The starting design was a 73-residue helical minibinder that laid its second and third helices against a response regulator domain-containing protein from Methanobacteriaceae. All structures and changes in binding described here were predicted, not measured.

Target: MKNTILIVEDESITALDLKFTLEELGYDVVGIADNGKDAINLAAELSPDLTIMDIHLKGEMTGIDASKRLSELNLPCIFLTAYSDDNTFNEVLESSSYGFITKPFNKRTIGLNVDFAIKRSKVDAEKLNMAQGFVKGK

Starting binder: HEDEEEEELAERLVRLLARVEEMMGNGYSEEEVYEIYEELFDIMRESGDSEIRMLAFKAQQLLLQIIESEDDQ

Predicted starting complex, target first:
């Protein structure tokens, strides 16, 4: 079974390039959104194993804002951005994301970040489930 | 107690930064990259010190740049 990924990116060529790269790596891209509100709606509907979110989306909702909403739904996220200044670092550190990738990206760095994020988020989910089962069940 | 935990995290970070620096000149394995990436992620989650968290985050980005550079060659 392939792990599922939602892409959130408002530049179409970048989104398609990322989709192609992820498919070559063996992932199933289940959707592409170009704004934060659609991203939240699609992620809630599709429950992807990971959402790759551009920090700087057009519109009122930033990628950071959208990621906070996804975190409330226990839907893991990593960021993609063209910028790597200190302000961007601070924004990512204030989020609960599983990673951060700068553009331009390549197959190897995407692979490492995506594989780590999916594996670590599943471990985190298992730990939460076991803790809840231990307390609630007994 | 909390100060001891932060001191241990800072010491781990220093060792990890030294290892990343060595990788720039001496080579590395994919397994080592993944392990260091994960340890840096753990530091970012465990530390309450913003400077330590920022340094760990920057170290992760440097690590990614190292492996990206190799792919371009």
């Amino acid at each position: 079974m392939k792990n599922t990924i939602l892409i959130v990116e408002d530049e179409s060529i970048t989104a398609l390039d990322l989709k192609f790269t992820l498919e070559e790596l063996g992932y199933d891209v289940v959707g592409i959104a170009d704004n934060g509100k659609d991203a939240i709606n699609l992620a809630a509907e599709l429950s992807p194993d990971l959402t790759i979110m551009d920090i700087h989306l057009k519109g009122e909702m930033t990628g950071i804002d959208a990621s906070k909403r996804l975190s409330e739904l226990n839907l893991p996220c990593i960021f993609l951005t063209a910028y790597s200044d200190d302000n961007t670092f601070n924004e990512v550190l204030e989020s609960s994301s599983y990673g951060f990738i700068t553009k331009p990206f390549n197959k190897r760095t995407i692979g490492l970040n995506v594989d780590f994020a999916i594996k670590r988020s599943k471990v985190d989910a298992e730990k939460l489930n076991m803790a809840q089962g231990f307390v609630k069940g007994k | 107690h909390e100060d001891e935990e932060e001191e241990e995290l800072a010491e781990r970070l220093v060792r990890l930064l030294a290892r990343v620096e060595e990788m720039m000149g001496n080579g590395y394995s994919e397994e080592e990259v993944y392990e260091i990436y994960e340890e840096l992620f753990d530091i970012m989650r465990e530390s309450g010190d913003s400077e330590i968290r920022m340094l760990a985050f920057k170290a992760q980005q440097l690590l990614l740049q190292i492996i990206e550079s190799e792919d371009d060659q």

On binder helix 2, Tyr34, Tyr37 and Phe41 gathered around target Phe116, while Glu38 and Asp42 formed salt bridges with target Arg120. On helix 3, Met54 and Phe57 covered target Phe89 and Leu93. Below, residues numbered 83 or higher belong to the target, and the rest to the binder.

## Candidate 1

Phe41, which lay against target Tyr98, Phe116 and Arg120, went to Val, and Glu70, which grazed Arg108, also went to Val. The model rated binding far less likely. It found no reliable pose, so a cavity left by the lost ring is only a plausible explanation.

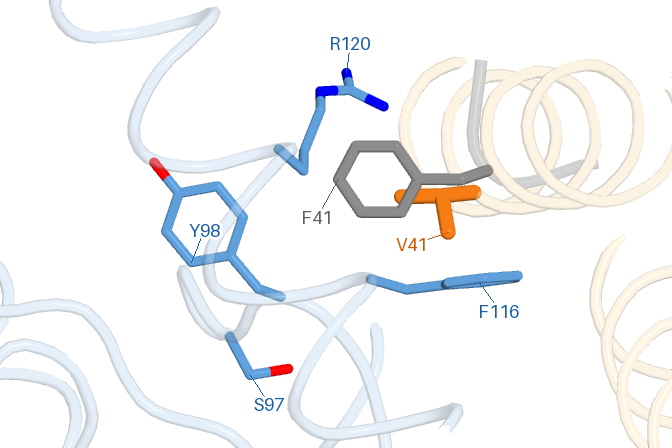
Phe41 to Val, with the old side chain gray, the new one orange, and target residues including Tyr98, Phe116 and Arg120 blue. Each close-up shows one of several predicted models, with close polar atoms joined by dashes; the discussion ignores those that don't recur across predictions.

## Candidate 2

Glu38 to Ser replaced a residue touching Phe116 and pairing with Arg120, while Glu70 to Gln changed the fringe near Arg108. Predicted binding was about the same, and neither mutation was kept. Both new residues hardly reached the target, suggesting that the Glu38 salt bridge was dispensable.

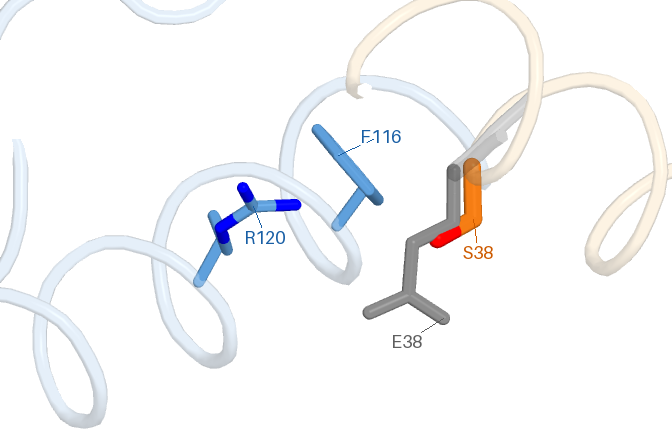
Glu38 to Ser beside target Phe116 and Arg120.

## Candidate 3

Phe41 to Tyr added a hydroxyl beside Tyr98, Phe116 and Arg120, and Gln61 to Trp enlarged a residue resting on Phe100. This candidate was less likely to bind, by the model. Either addition might have crowded the interface, but no dependable pose was available to check.

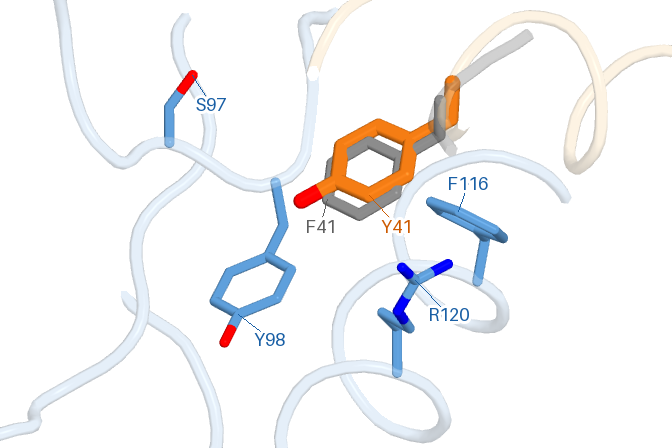
Phe41 to Tyr among target Tyr98, Phe116 and Arg120.

## Candidate 4

Tyr37 to Trp came with Glu68 to Ala. The tyrosine had contacted Leu112 and Phe116 and hydrogen-bonded to Asn113, and the glutamate had touched Thr109. The model judged binding more likely, making this the best design so far.

Trp37 spanned Phe100, Leu112, Asn113 and Phe116, and Ala68 made a backbone hydrogen bond with Asn106. Gln60 and Leu64 also reached Phe100, although Glu30 lost its salt bridge to Arg108. The broader ring probably suited this largely nonpolar patch, but either mutation could have contributed.

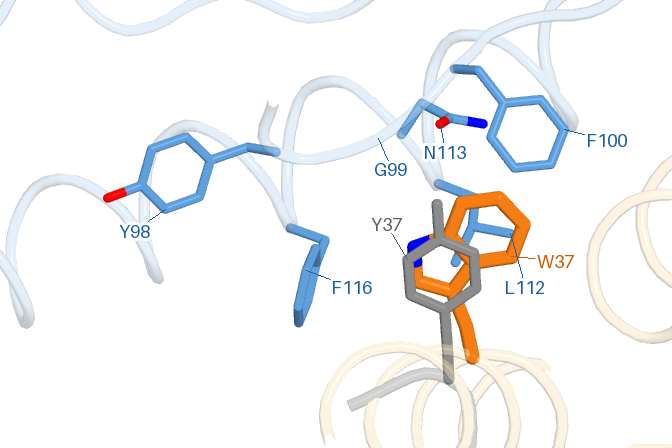
Tyr37 to Trp against target Phe100, Leu112, Asn113 and Phe116.

## Candidate 5

Trp37 to Val shrank the residue covering that patch, and Ile67 to Tyr enlarged one touching Arg108, Thr109 and Leu112. Binding became less likely in the model. Tyr67 retained those neighbors and added a backbone hydrogen bond with Arg108, but Val37 reached only Leu112. The lost coverage may have outweighed the new bond.

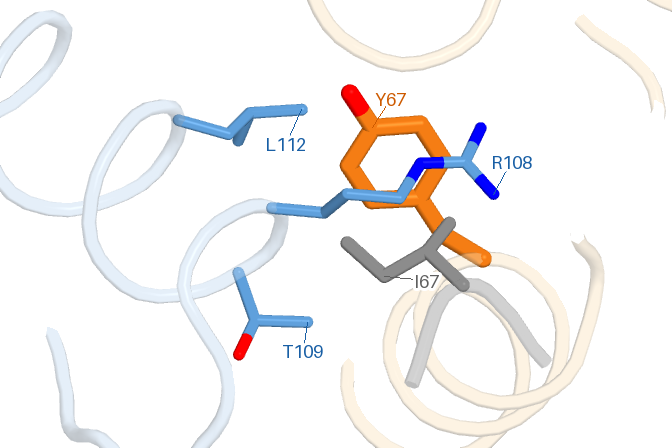
Ile67 to Tyr near target Arg108, Thr109 and Leu112.

## Candidate 6

Trp37 to Tyr restored the original ring on the same patch, alongside Met44 to Phe at a contact with Leu93. The pair was predicted less likely to bind. Phe44 still met Leu93, while Tyr37 recovered the Asn113 hydrogen bond but gave up Phe100. This again hinted that coverage mattered more than that bond.

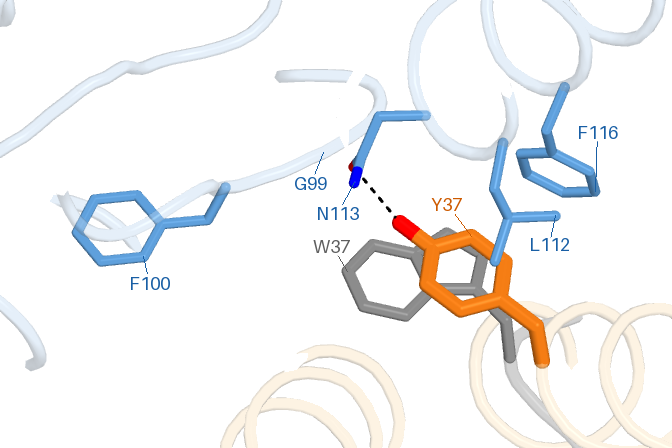
Trp37 to Tyr with target Phe100, Leu112, Asn113 and Phe116.

## Candidate 7

Glu38 to Ser was paired with Phe41 to Leu. Glu38 now rested on Phe116, and Phe41 on Tyr98, Phe116 and Arg120. By the model, this candidate was more likely to bind, and both mutations were carried forward.

The binder shifted: Ser38 hydrogen-bonded to Arg120, Leu41 held Tyr98 and Arg120, Tyr34 gained Lys119 and Arg120, and Trp37 left Phe100. Smaller side chains may have let helix 2 settle differently. Ser38 had brought no evident gain in candidate 2, so any benefit from it probably depended on its surroundings.

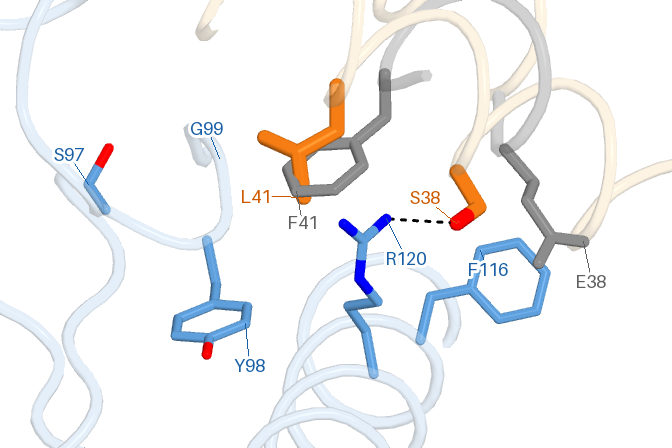
Phe41 to Leu and Glu38 to Ser near target Tyr98, Phe116 and Arg120.

## Candidate 8

Tyr34 to Ile removed a ring lying along Phe116, Lys119 and Arg120, and Met44 to Trp added bulk at Leu93. The computed likelihood of binding fell sharply. Ile34 no longer reached Arg120, Ser38 lost a hydrogen bond to it, and Trp44 touched Val92 and Leu93. A looser hold on Arg120 or crowding by the tryptophan could explain the fall.

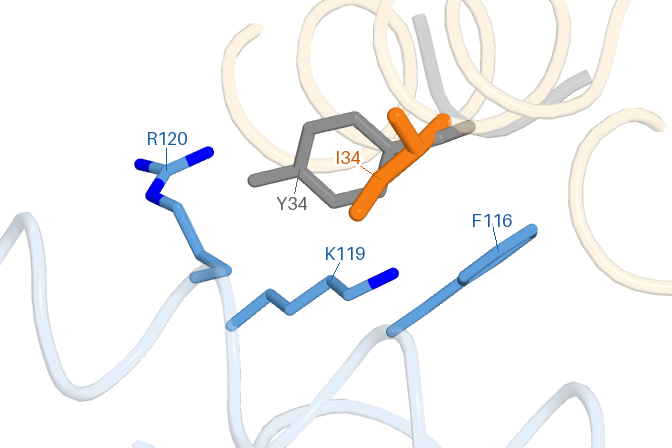
Tyr34 to Ile beside target Phe116, Lys119 and Arg120.

## Candidate 9

Glu30 to Arg reversed a charge that only brushed Arg108, Leu112 and Phe116. Leu64 to Ile reshaped a contact with Leu112, Asn113 and Phe116. The model found this candidate more likely to bind, and it became the best design so far.

Arg30 formed a salt bridge with Asp115, Ile64 added Thr109 to the existing contacts, and Met54 gained Leu93. Charge pairing and a closer nonpolar fit are both reasonable explanations, though they were not tested separately.

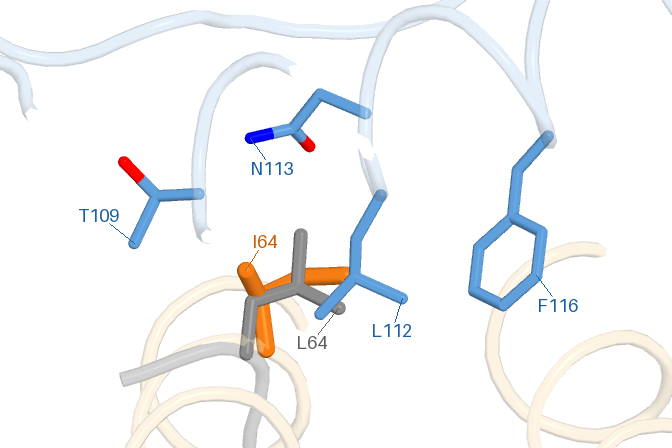
Leu64 to Ile against target Thr109, Leu112, Asn113 and Phe116.

## Candidate 10

Gln61 to Ser shortened a residue now touching Thr102, and Ala68 to Phe enlarged one beside Arg108. Modelled binding was much less likely. Ser61 met Phe100 and Phe68 met Arg108 and Leu112, but Ile64 lost Asn113 and Ile67 lost Leu112. The new ring may have displaced its neighbors.

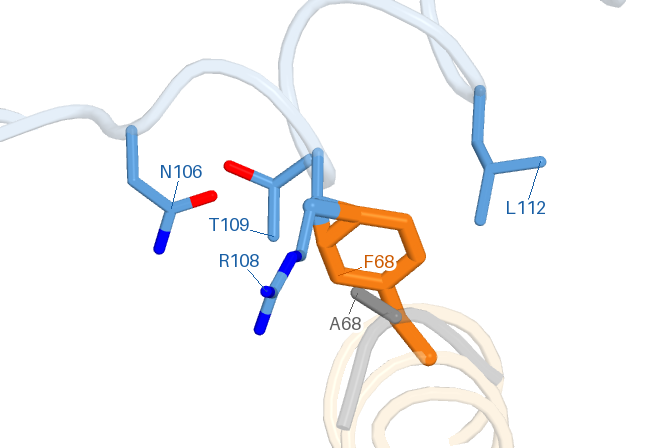
Ala68 to Phe near target Asn106, Arg108, Thr109 and Leu112.

## Candidate 11

Asp3 to Pro altered a helix 1 residue with no lasting target contact, and Met44 to Ile altered one that skimmed Leu93 and Phe100. The model saw binding as about equally likely, so neither was retained. Pro3 made no stable contact and Ile44 only grazed Leu93, consistent with both being peripheral.

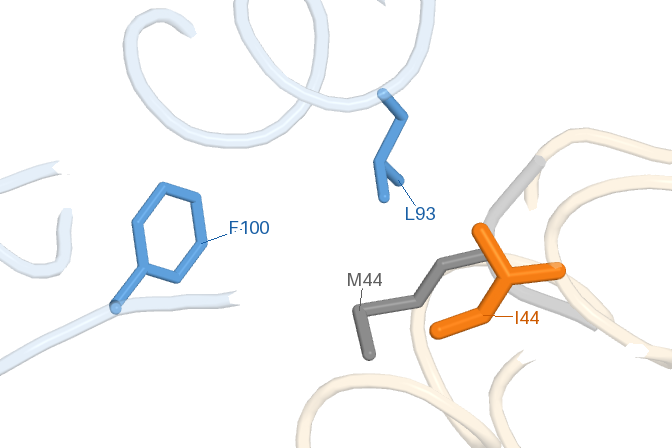
Met44 to Ile beside target Leu93 and Phe100.

## Candidate 12

Met44 to Ile, at that same light contact, was combined with Arg53 to Lys. Arg53 had leaned on Leu93 and formed a salt bridge with Glu94. The prediction hardly moved, and the best design so far stood. Ile44 again grazed Leu93, while Lys53 kept Leu93 without the salt bridge, which apparently contributed little.

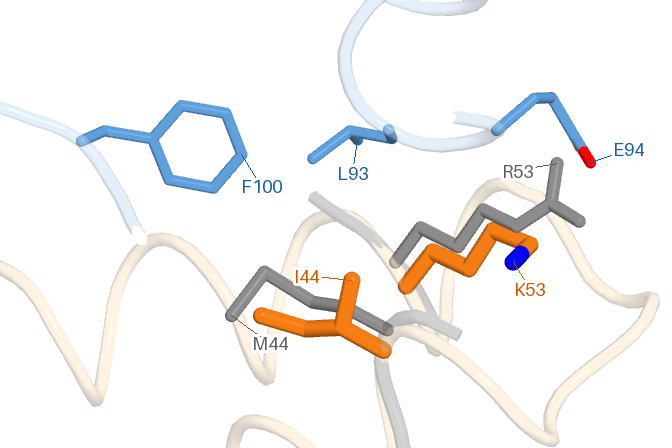
Arg53 to Lys and Met44 to Ile with target Leu93, Glu94 and Phe100.

## Candidate 13

Trp37, by now seated against Tyr98, Phe116, Ala117 and Arg120, went to Ile, and Lys58, just within reach of Tyr83, went to Met. The result was far less likely to bind, by the model. Ile37 kept only Phe116, and Met58 had no persistent contact. Losing the broad indole surface seems the likelier cause.

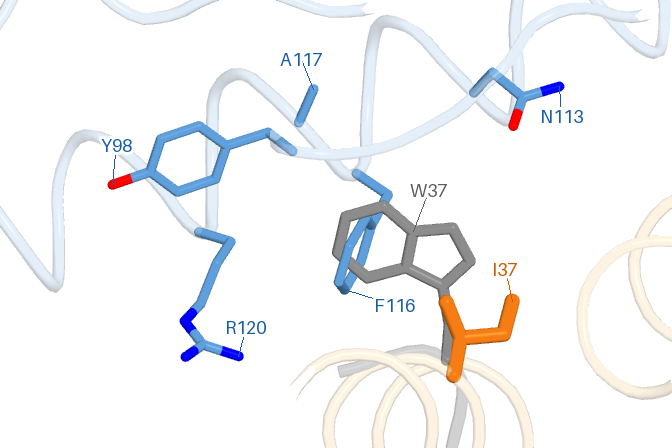
Trp37 to Ile among target Tyr98, Phe116, Ala117 and Arg120.

## Candidate 14

Tyr34 to Phe removed a hydroxyl from the ring on Phe116, Lys119 and Arg120, and Ala68 to Glu put an acid at the Arg108 contact. The model scored binding as less likely. Phe34 kept its neighbors, and Glu68 touched Arg108 and Thr109 and hydrogen-bonded to Asn106. Although Met54 lost Leu93, the contacts do not clearly explain the decline.

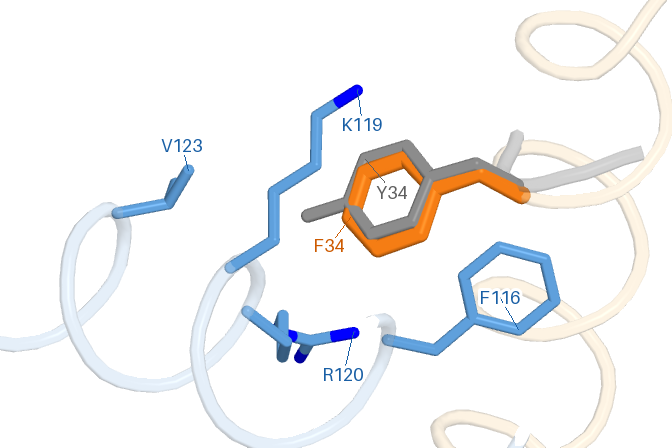
Tyr34 to Phe near target Phe116, Lys119, Arg120 and Val123.

## Candidate 15

Trp37 to Lys placed a charge at the contact with Tyr98, Phe116, Ala117 and Arg120. Met54 to Phe stiffened a side chain touching Tyr83, Phe89 and Leu93. Binding was predicted to be far less likely.

In a shifted pose, Lys37 touched Leu112 and Phe116 and hydrogen-bonded to Asn113, while Phe54 retained only Phe89. Tyr34 also lost Lys119 and Arg120, so packing probably suffered on both helices.

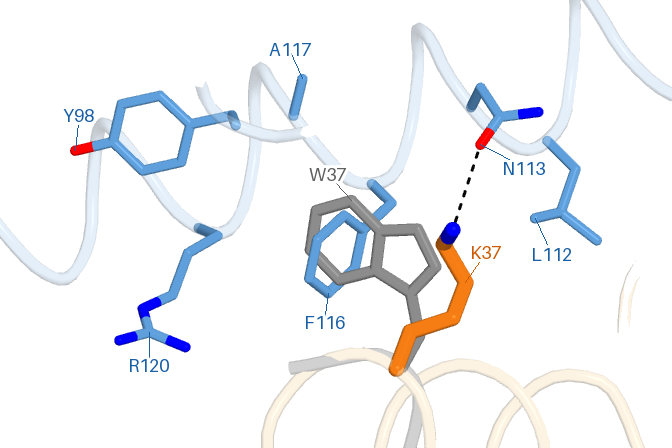
Trp37 to Lys with target Tyr98, Leu112, Asn113, Phe116 and Arg120.

## Candidate 16

Val33 to Ala trimmed a contact with Phe116, and Arg53 to Lys changed the partner of Leu93 and Glu94. The model put the likelihood of binding about level, and neither was adopted. Ala33 scarcely reached Phe116, and Lys53 kept only Leu93. Arg30 and Ile67 gained contacts with Phe116, perhaps compensating.

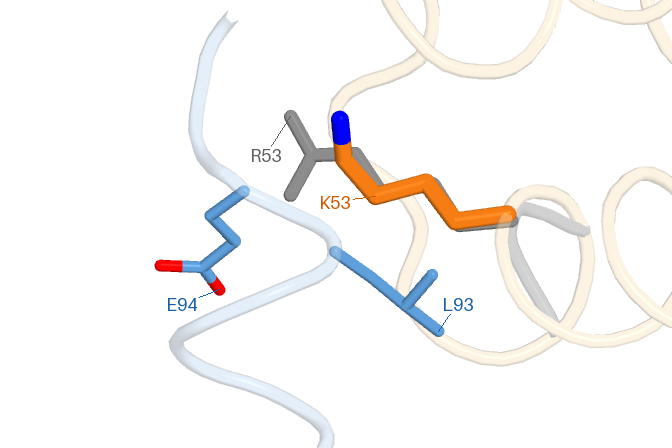
Arg53 to Lys beside target Leu93 and Glu94.

## The final design and what the target favors

Candidate 9 was the overall best and, by the model, far more likely to bind than the start. It carried Glu30 to Arg, Tyr37 to Trp, Glu38 to Ser, Phe41 to Leu, Leu64 to Ile and Glu68 to Ala.

Final binder: HEDEEEEELAERLVRLLARVEEMMGNGYSREEVYEIWSELLDIMRESGDSEIRMLAFKAQQLLIQIIASEDDQ

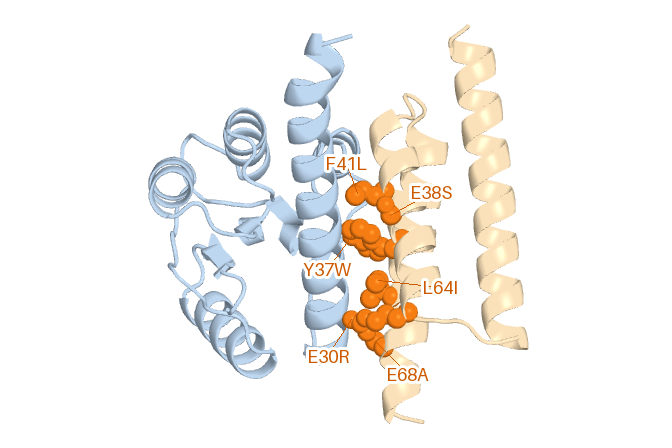
The final complex, with the target pale blue, the binder pale orange and the mutated side chains as orange spheres.

Because mutations came in pairs, preferences at single positions remain inferences. The predictions favored broad aromatic coverage around target Phe116, supplied by Trp37 and Tyr34. Every candidate that replaced either did worse. Beside them, they favored Leu41 on Tyr98, with polar partners for the target's charges: Ser38 and Asp42 for Arg120, Arg30 for Asp115, and the unchanged Arg45 for Asp124.

On helix 3, the favored design placed nonpolar Met54 and Phe57 over Tyr83, Phe89 and Leu93, Gln61 on Thr102, Ile64 and Ile67 on Leu112, and a small Ala68 beside Arg108. Positions 33 and 53 tolerated modest changes. The predictions argued against smaller or charged residues at 37, Val or Tyr at 41, aromatic bulk at 44 or 54, and large side chains at 68.